Side-chain replacements in an antibody Fv modelled against a Vibrio helix-turn-helix protein

Target, a helix-turn-helix domain-containing protein from the Vibrio harveyi group (possibly one domain of it): MGVDTAIRMGMAKEKLSSSDMAGRCGVVRSTVSRWVNGKTTPSQEQQKEMAEIFRVKYNSFGGVSIRKSKPTYLD

Starting Fv: VH: EVQLLESGGGLVQPGGSLRLSCAASGFTVSKYFMTWVRQAPGKGLEWVSSIKRGSGRTYYADSVKGRFTISRDNSKNTLYLQMNSLRAEDTAVYYCAKPRTKSYADLALGLWGRGTLVTVSS VL: DIQMTQSPSSLSASVGDRVTITCRASQSVRSYLNWYQQKPGKAPKLLIYAASSLQSGVPSRFSGSGSGTDFTLTISSLQPEDFATYYCQQDLPIPSTFGQGTKLEIK

The two are predicted to dock like this:
Amino acid sequence: MGVDTAIRMGMAKEKLSSSDMAGRCGVVRSTVSRWVNGKTTPSQEQQKEMAEIFRVKYNSFGGVSIRKSKPTYLD
Amino acid sequence: EVQLLESGGGLVQPGGSLRLSCAASGFTVSKYFMTWVRQAPGKGLEWVSSIKRGSGRTYYADSVKGRFTISRDNSKNTLYLQMNSLRAEDTAVYYCAKPRTKSYADLALGLWGRGTLVTVSS
Amino acid sequence: DIQMTQSPSSLSASVGDRVTITCRASQSVRSYLNWYQQKPGKAPKLLIYAASSLQSGVPSRFSGSGSGTDFTLTISSLQPEDFATYYCQQDLPIPSTFGQGTKLEIK
């Protein structure tokens, strides 16, 4: 599953508009439009943030497999 | 055990500068979306600035953009707010605040410091 | 920016009263709405997050409801320690915005 499809599905699941996503992610609306249409790809950090917003595991977002209940990034 | 303590407030003339510090204990600052909120005397709460975990992308209210800089020092577990070109309307108690969780699903501010007063007056 | 408007700006009530405070957003914030309590000289304290979820350690007499643009904070039986100023906050888009506050005073 591509990252653009994962974003569209997450937004539909959470009933978030492109404007809502732009505001939550701290980007302009056109950036979200490019993500959902596959024109650009959000950074790995942005993908992790969106997985959290969508309440899904990052390891299933865009096909990247990182499945942990406690993140490996340090305190 | 989990605490935030602001310092660095004081009296400063218009056009001056101050750096506020927020020392954190009981948790790691870099793991959270950290926020500064201010409150002018007798007024309501105003969001000022935030910094993302990880990349440390920063966000500013329009009223402070270009004048204030949020940062953190991970080795000292401390959040900072550098305030330049201060104006009378920047007079407020400044709070640092931590969200309830690390998750971006929930940015509600669960822990607040005691605040530090900044007075900008001739 | 999303403007948050609280109503009323102040009210007087007696211990034991049921109190409601409302918050209206200028556009939908879904359920990204939080409530805070602030006493004079103190930092704000989180009461309710996600419109209706009670923060740990907050008495069950506090409850929140609403979604979209219209939200309510309810105190079911007012206690002496509840006299304070209450703020709503949206945290859907950045910048986050607060309501202007509602001061709850003893009658």

Binder residues carry the prefix HC (heavy chain) or LC (light chain), and all others belong to the target. Numbering is sequential along each chain. All structures and binding effects described here are computed predictions rather than measurements.

The site comprises target D20, G23, R24 and C25 in a helix, nearby loop residues K15 and G26, and an acidic helical face bearing E45, E49 and E52. In the starting model, R24 lies against HC L107 and LC Y32, forms a salt bridge with LC D91, and hydrogen-bonds to the backbones of HC Y104, HC A105, LC D91 and LC L92. HC K52, HC R53 and HC S55 meet the acidic face, while LC R30 pairs with D20. Each variant is made from and compared with the template, the best design so far.

1. HC K52→N is predicted to be very harmful. In the template, this CDR-H2 lysine rests against target E49 and forms a salt bridge with it. Asparagine is shorter and neutral, so it probably cannot sustain that pairing, although the variant yields no reliable complex to inspect.

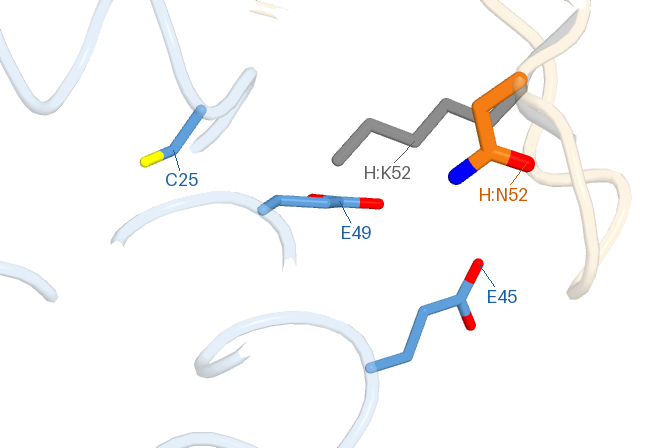
HC K52→N overlaid on the template's pose, with the old side chain gray, the new one orange, and target C25, E45 and E49 blue. Throughout, dashed lines are the polar contacts of just the one model drawn; the discussion ignores those that don't recur across predictions.

2. LC D91→W/L92→S is expected to be a much weaker binder. Both CDR-L3 residues originally offer backbone hydrogen bonds to R24; the aspartate adds a salt bridge and the leucine lies against D20. The variant cannot be placed with confidence. Lost charge, added bulk and reduced packing are all plausible causes.

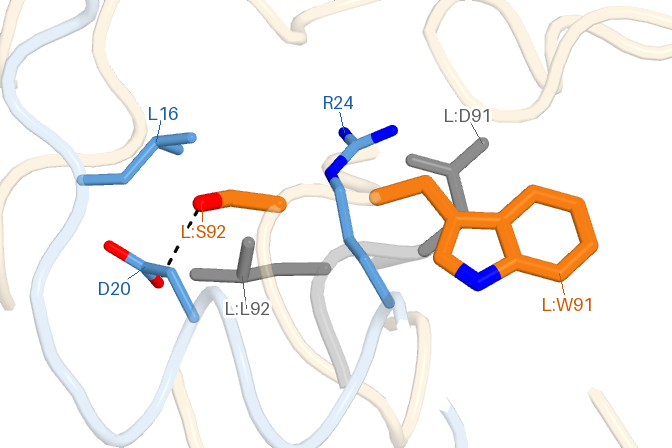
LC D91→W/L92→S with target L16, D20 and R24.

3. The pair HC A105→D/LC L92→V is predicted to be severely damaging. Both positions hold R24 through their backbones in the template, and the variant's binding mode is uncertain. Aspartate might seem suited to a nearby arginine, but it or the β-branched valine may disturb this backbone arrangement.

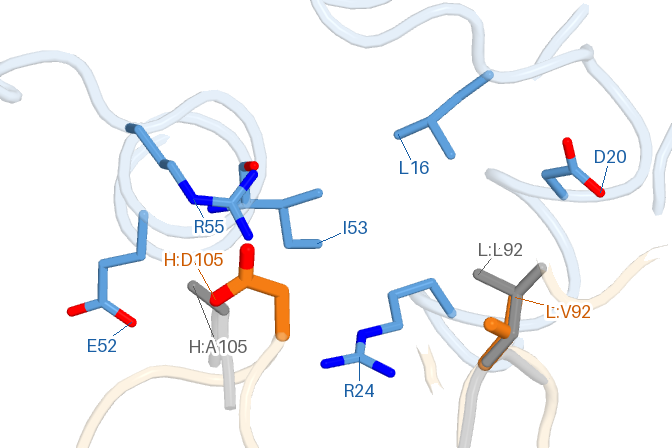
HC A105→D/LC L92→V on the template's pose, with target L16, D20, R24, E52, I53 and R55.

4. A far weaker binder is expected from HC A105→L/LC D91→T. Threonine removes the charge that pairs with R24, while leucine adds bulk beside the same arginine. No dependable pose emerges, and the two effects cannot be separated.

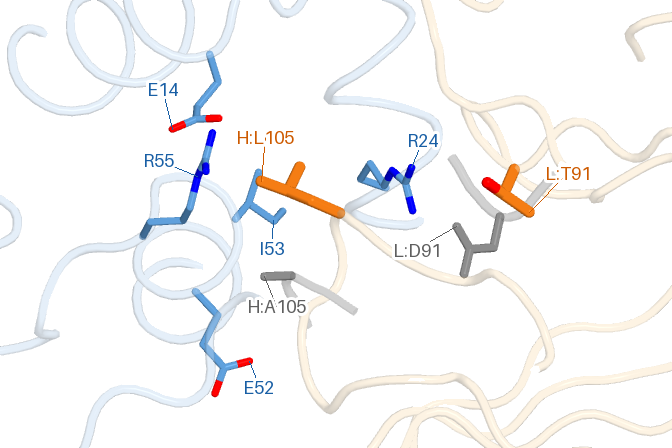
HC A105→L/LC D91→T with target E14, R24, E52, I53 and R55.

5. LC Y32→E is predicted to be highly damaging. The CDR-L1 tyrosine lies against R24, whereas the glutamate variant has no well-defined placement. A broad aromatic surface apparently serves this side of the arginine better than another negative charge.

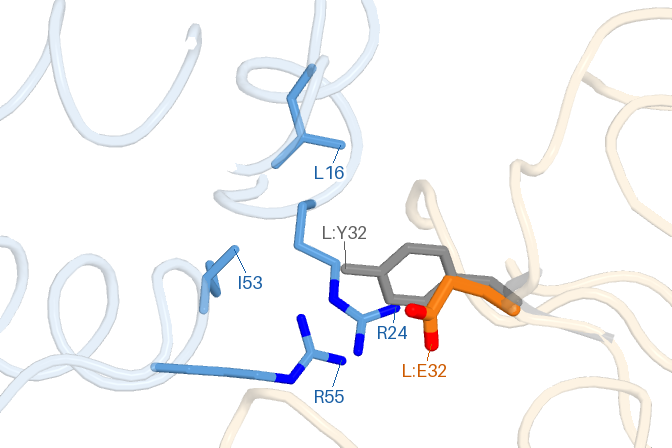
LC Y32→E on the template's pose, with target L16, R24, I53 and R55.

6. HC K102→E is predicted to be helpful, and the variant becomes the template. Either side chain at this CDR-H3 position only grazes E52, so direct contacts do not explain the gain.

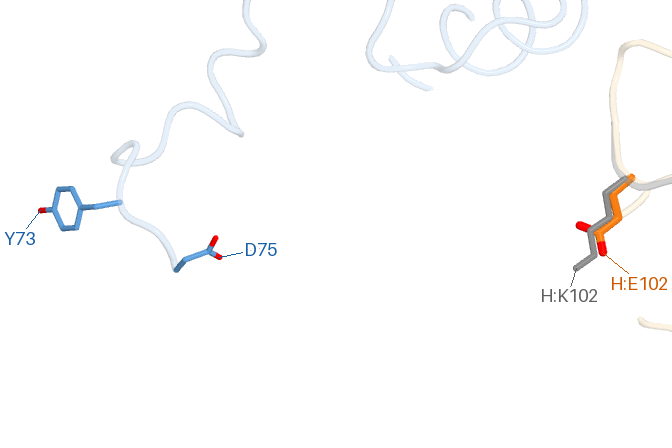
HC K102→E with target Y73 and D75.

7. LC Q55→E/P93→I is expected to be a much stronger binder, and both replacements are carried forward. LC position 55 makes no consistent target contact before or after. The isoleucine keeps the proline's contact with G23 and also reaches D20. Elsewhere, HC Y59 gains a hydrogen bond to the G26 backbone, and HC A105 loses its backbone bond to R24. A reseated CDR-L3 could underlie the gain, but neither replacement is tested alone.

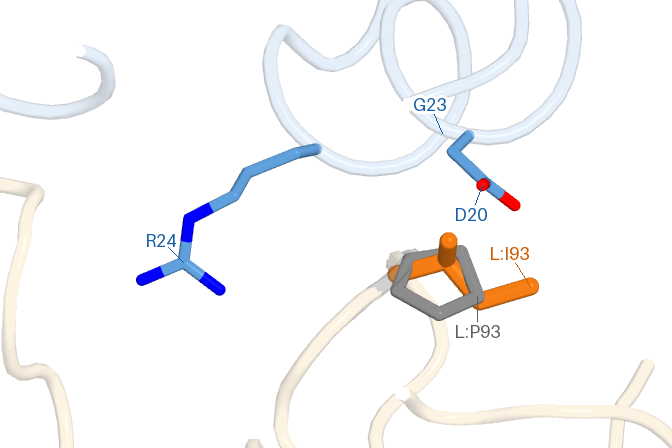
LC P93→I with target D20, G23 and R24.

8. HC S103→N is predicted to be harmful. Serine only brushes E52, whereas asparagine packs against it, and HC Y104 gains a hydrogen bond to the R24 backbone. These added contacts leave the setback unexplained.

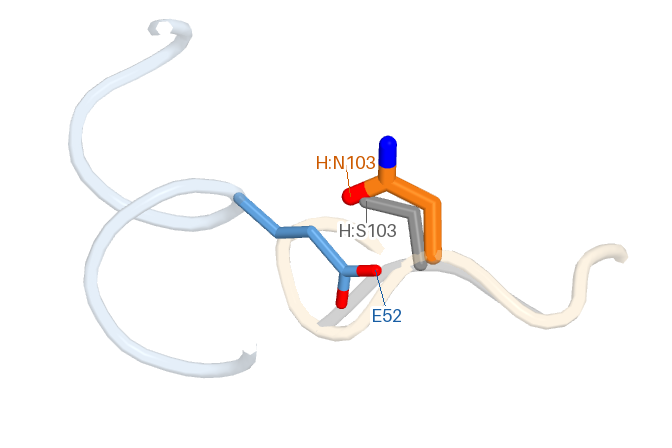
HC S103→N with target E52.

9. With HC L107→V, the Fv is expected to be a much weaker binder. The CDR-H3 leucine flanks R24, and the variant gives no trustworthy complex. Valine is also hydrophobic, but it is shorter and branches earlier, so it may fail to reach the arginine.

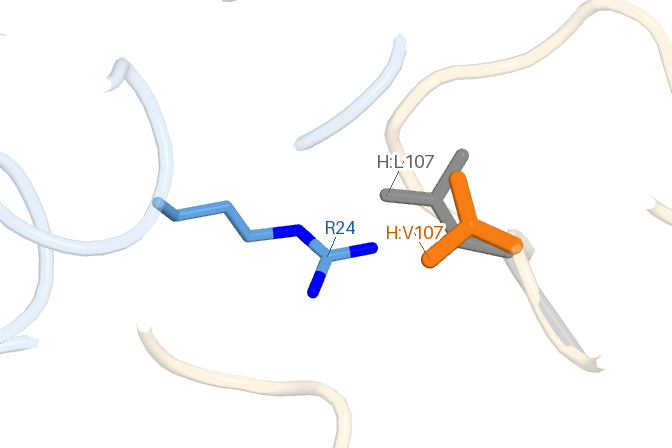
HC L107→V on the template's pose, with target R24.

10. LC I94→V is predicted to be very damaging. The main-chain hydrogen bond with G23 survives, but HC Y59 loses its bond to the G26 backbone and LC R30 its salt bridge with D20. Removing one carbon thus appears to alter how both chains sit on the target.

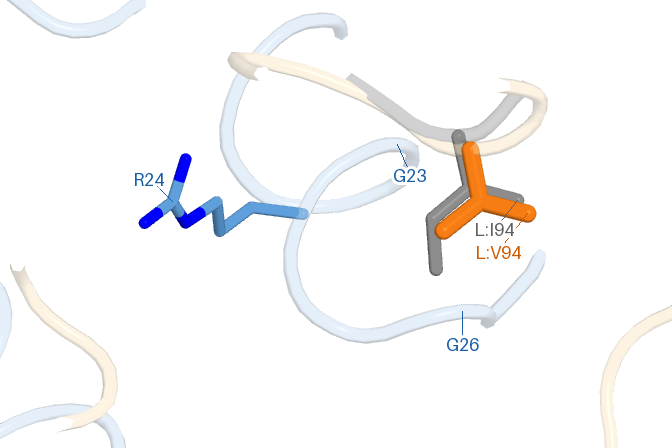
LC I94→V with target G23, R24 and G26.

11. The replacement HC A105→S is predicted to be strongly harmful in this template. Alanine and serine both rest against R55, but the hydrogen bond from HC Y59 moves from the backbone of G26 to that of C25. The cost may lie in a shifted interface, since the local contact is unchanged.

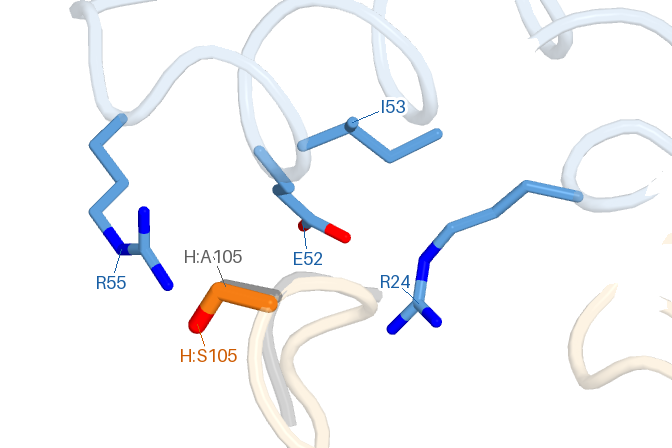
HC A105→S with target R24, E52, I53 and R55.

12. LC P95→Q is predicted to be advantageous and enters the template. Neither residue steadily touches the target, but neighbouring LC I94 now packs against R24, while LC I93 gives up its contact with D20. Removing the proline ring plausibly lets CDR-L3 settle toward the arginine.

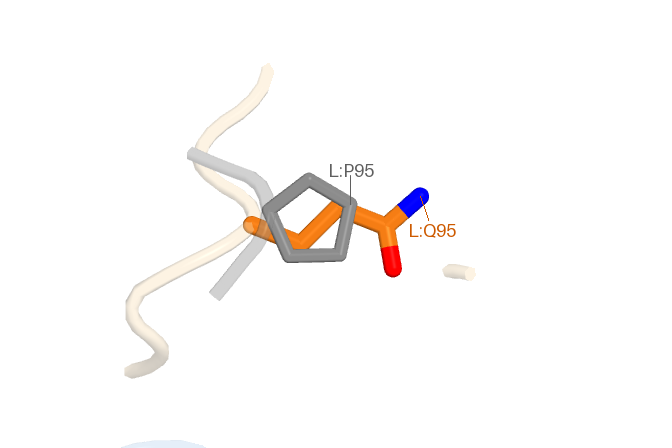
LC P95→Q, with no target residue near enough to draw.

13. HC A105→S, repeated in the new template, is predicted to be harmless, with no clear gain, and is not retained. Alanine now only skims R24, E52, I53 and R55, and serine does much the same, apart from I53. This looser setting may explain the contrast with variant 11.

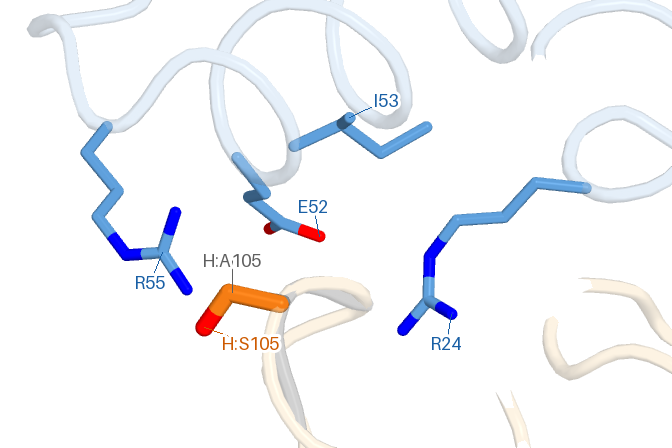
HC A105→S beside target R24, E52, I53 and R55.

14. HC Y59→S/LC L92→E is expected to be a far weaker binder. In the template, the tyrosine covers G26 and bonds to its backbone, while the leucine lies against D20. Serine probably falls short of G26, and glutamate could repel D20. With no credible pose for the variant, either or both may be responsible.

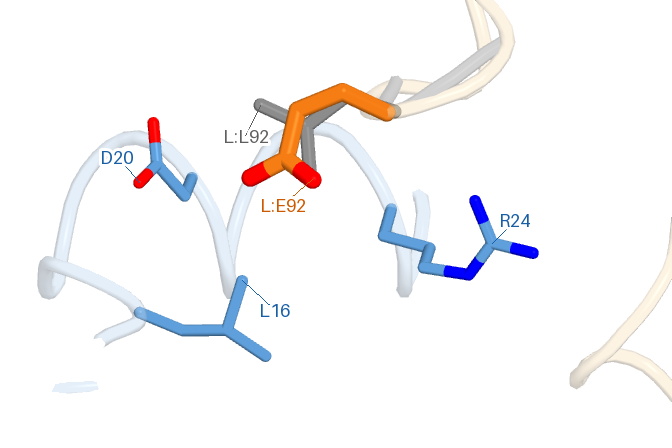
LC L92→E on the template's pose, with target L16, D20 and R24.

15. LC R30→D is predicted to be severely harmful. The CDR-L1 arginine leans on K15, bonds to its backbone and forms a salt bridge with D20. The variant's placement is unresolved, but aspartate presumably lacks the necessary reach and sets like charges near each other.

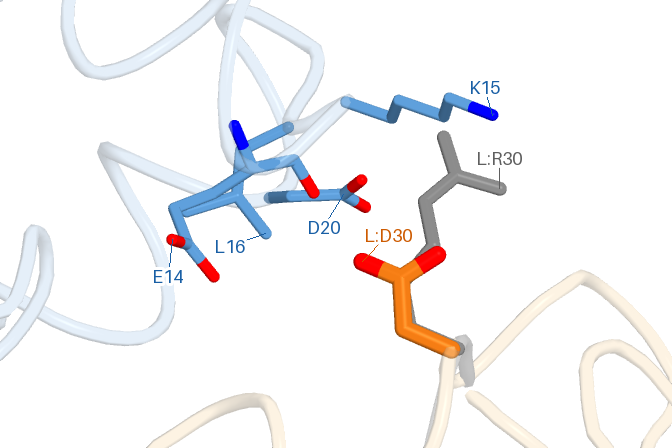
LC R30→D on the template's pose, with target E14, K15, L16 and D20.

16. HC R57→Y is predicted to be tolerated, making little difference, and the template is unchanged. Neither residue at this CDR-H2 position holds a lasting target contact, which probably accounts for the indifference.

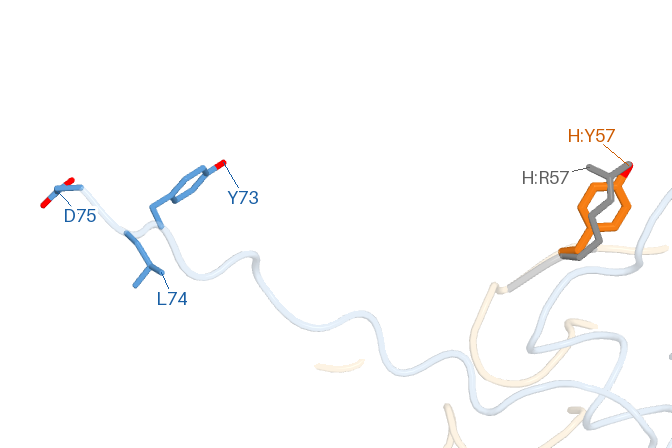
HC R57→Y with target Y73, L74 and D75.

The best design carries HC K102→E and LC Q55→E/P93→I/P95→Q. Its interface is confidently modelled, and it is expected to be a much stronger binder than the starting Fv.

Final Fv: VH: EVQLLESGGGLVQPGGSLRLSCAASGFTVSKYFMTWVRQAPGKGLEWVSSIKRGSGRTYYADSVKGRFTISRDNSKNTLYLQMNSLRAEDTAVYYCAKPRTESYADLALGLWGRGTLVTVSS VL: DIQMTQSPSSLSASVGDRVTITCRASQSVRSYLNWYQQKPGKAPKLLIYAASSLESGVPSRFSGSGSGTDFTLTISSLQPEDFATYYCQQDLIIQSTFGQGTKLEIK

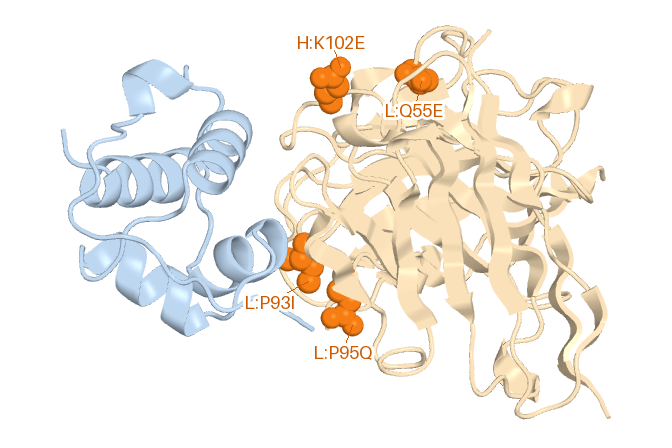
The final complex, with the target pale blue, the binder pale orange and side chains differing from the start shown as orange spheres.

The predictions favor a binder that encloses target R24. Aromatic HC Y104 and LC Y32 and large aliphatic HC L107 and LC I94 form the walls, while the backbones of HC Y104, LC D91 and LC L92 supply hydrogen bonds. Shortening either aliphatic wall to valine, or exchanging LC Y32 for glutamate, is strongly disfavored. Aspartate at LC 91 and leucine at LC 92 also seem best kept, although they are only replaced in double variants.

Around this core, the models favor long basic side chains opposite the target's acids: HC K52 at E49 and LC R30 at D20, where a short neutral or acidic residue, respectively, is costly. HC R53 at E52 and HC S55 at E45 complete the polar edge but are never varied. A tyrosine at HC 59 that reaches the G26 backbone appears valuable, since this bond arrives with one large predicted gain and disappears in two large losses.

The predicted improvements come from peripheral positions and from variants replacing CDR-L3 prolines, with the side chains around R24 left intact. Alanine remains the safest choice at HC 105, where even serine is tolerated in only one of two templates, and serine is preferred to asparagine at HC 103 despite making less contact.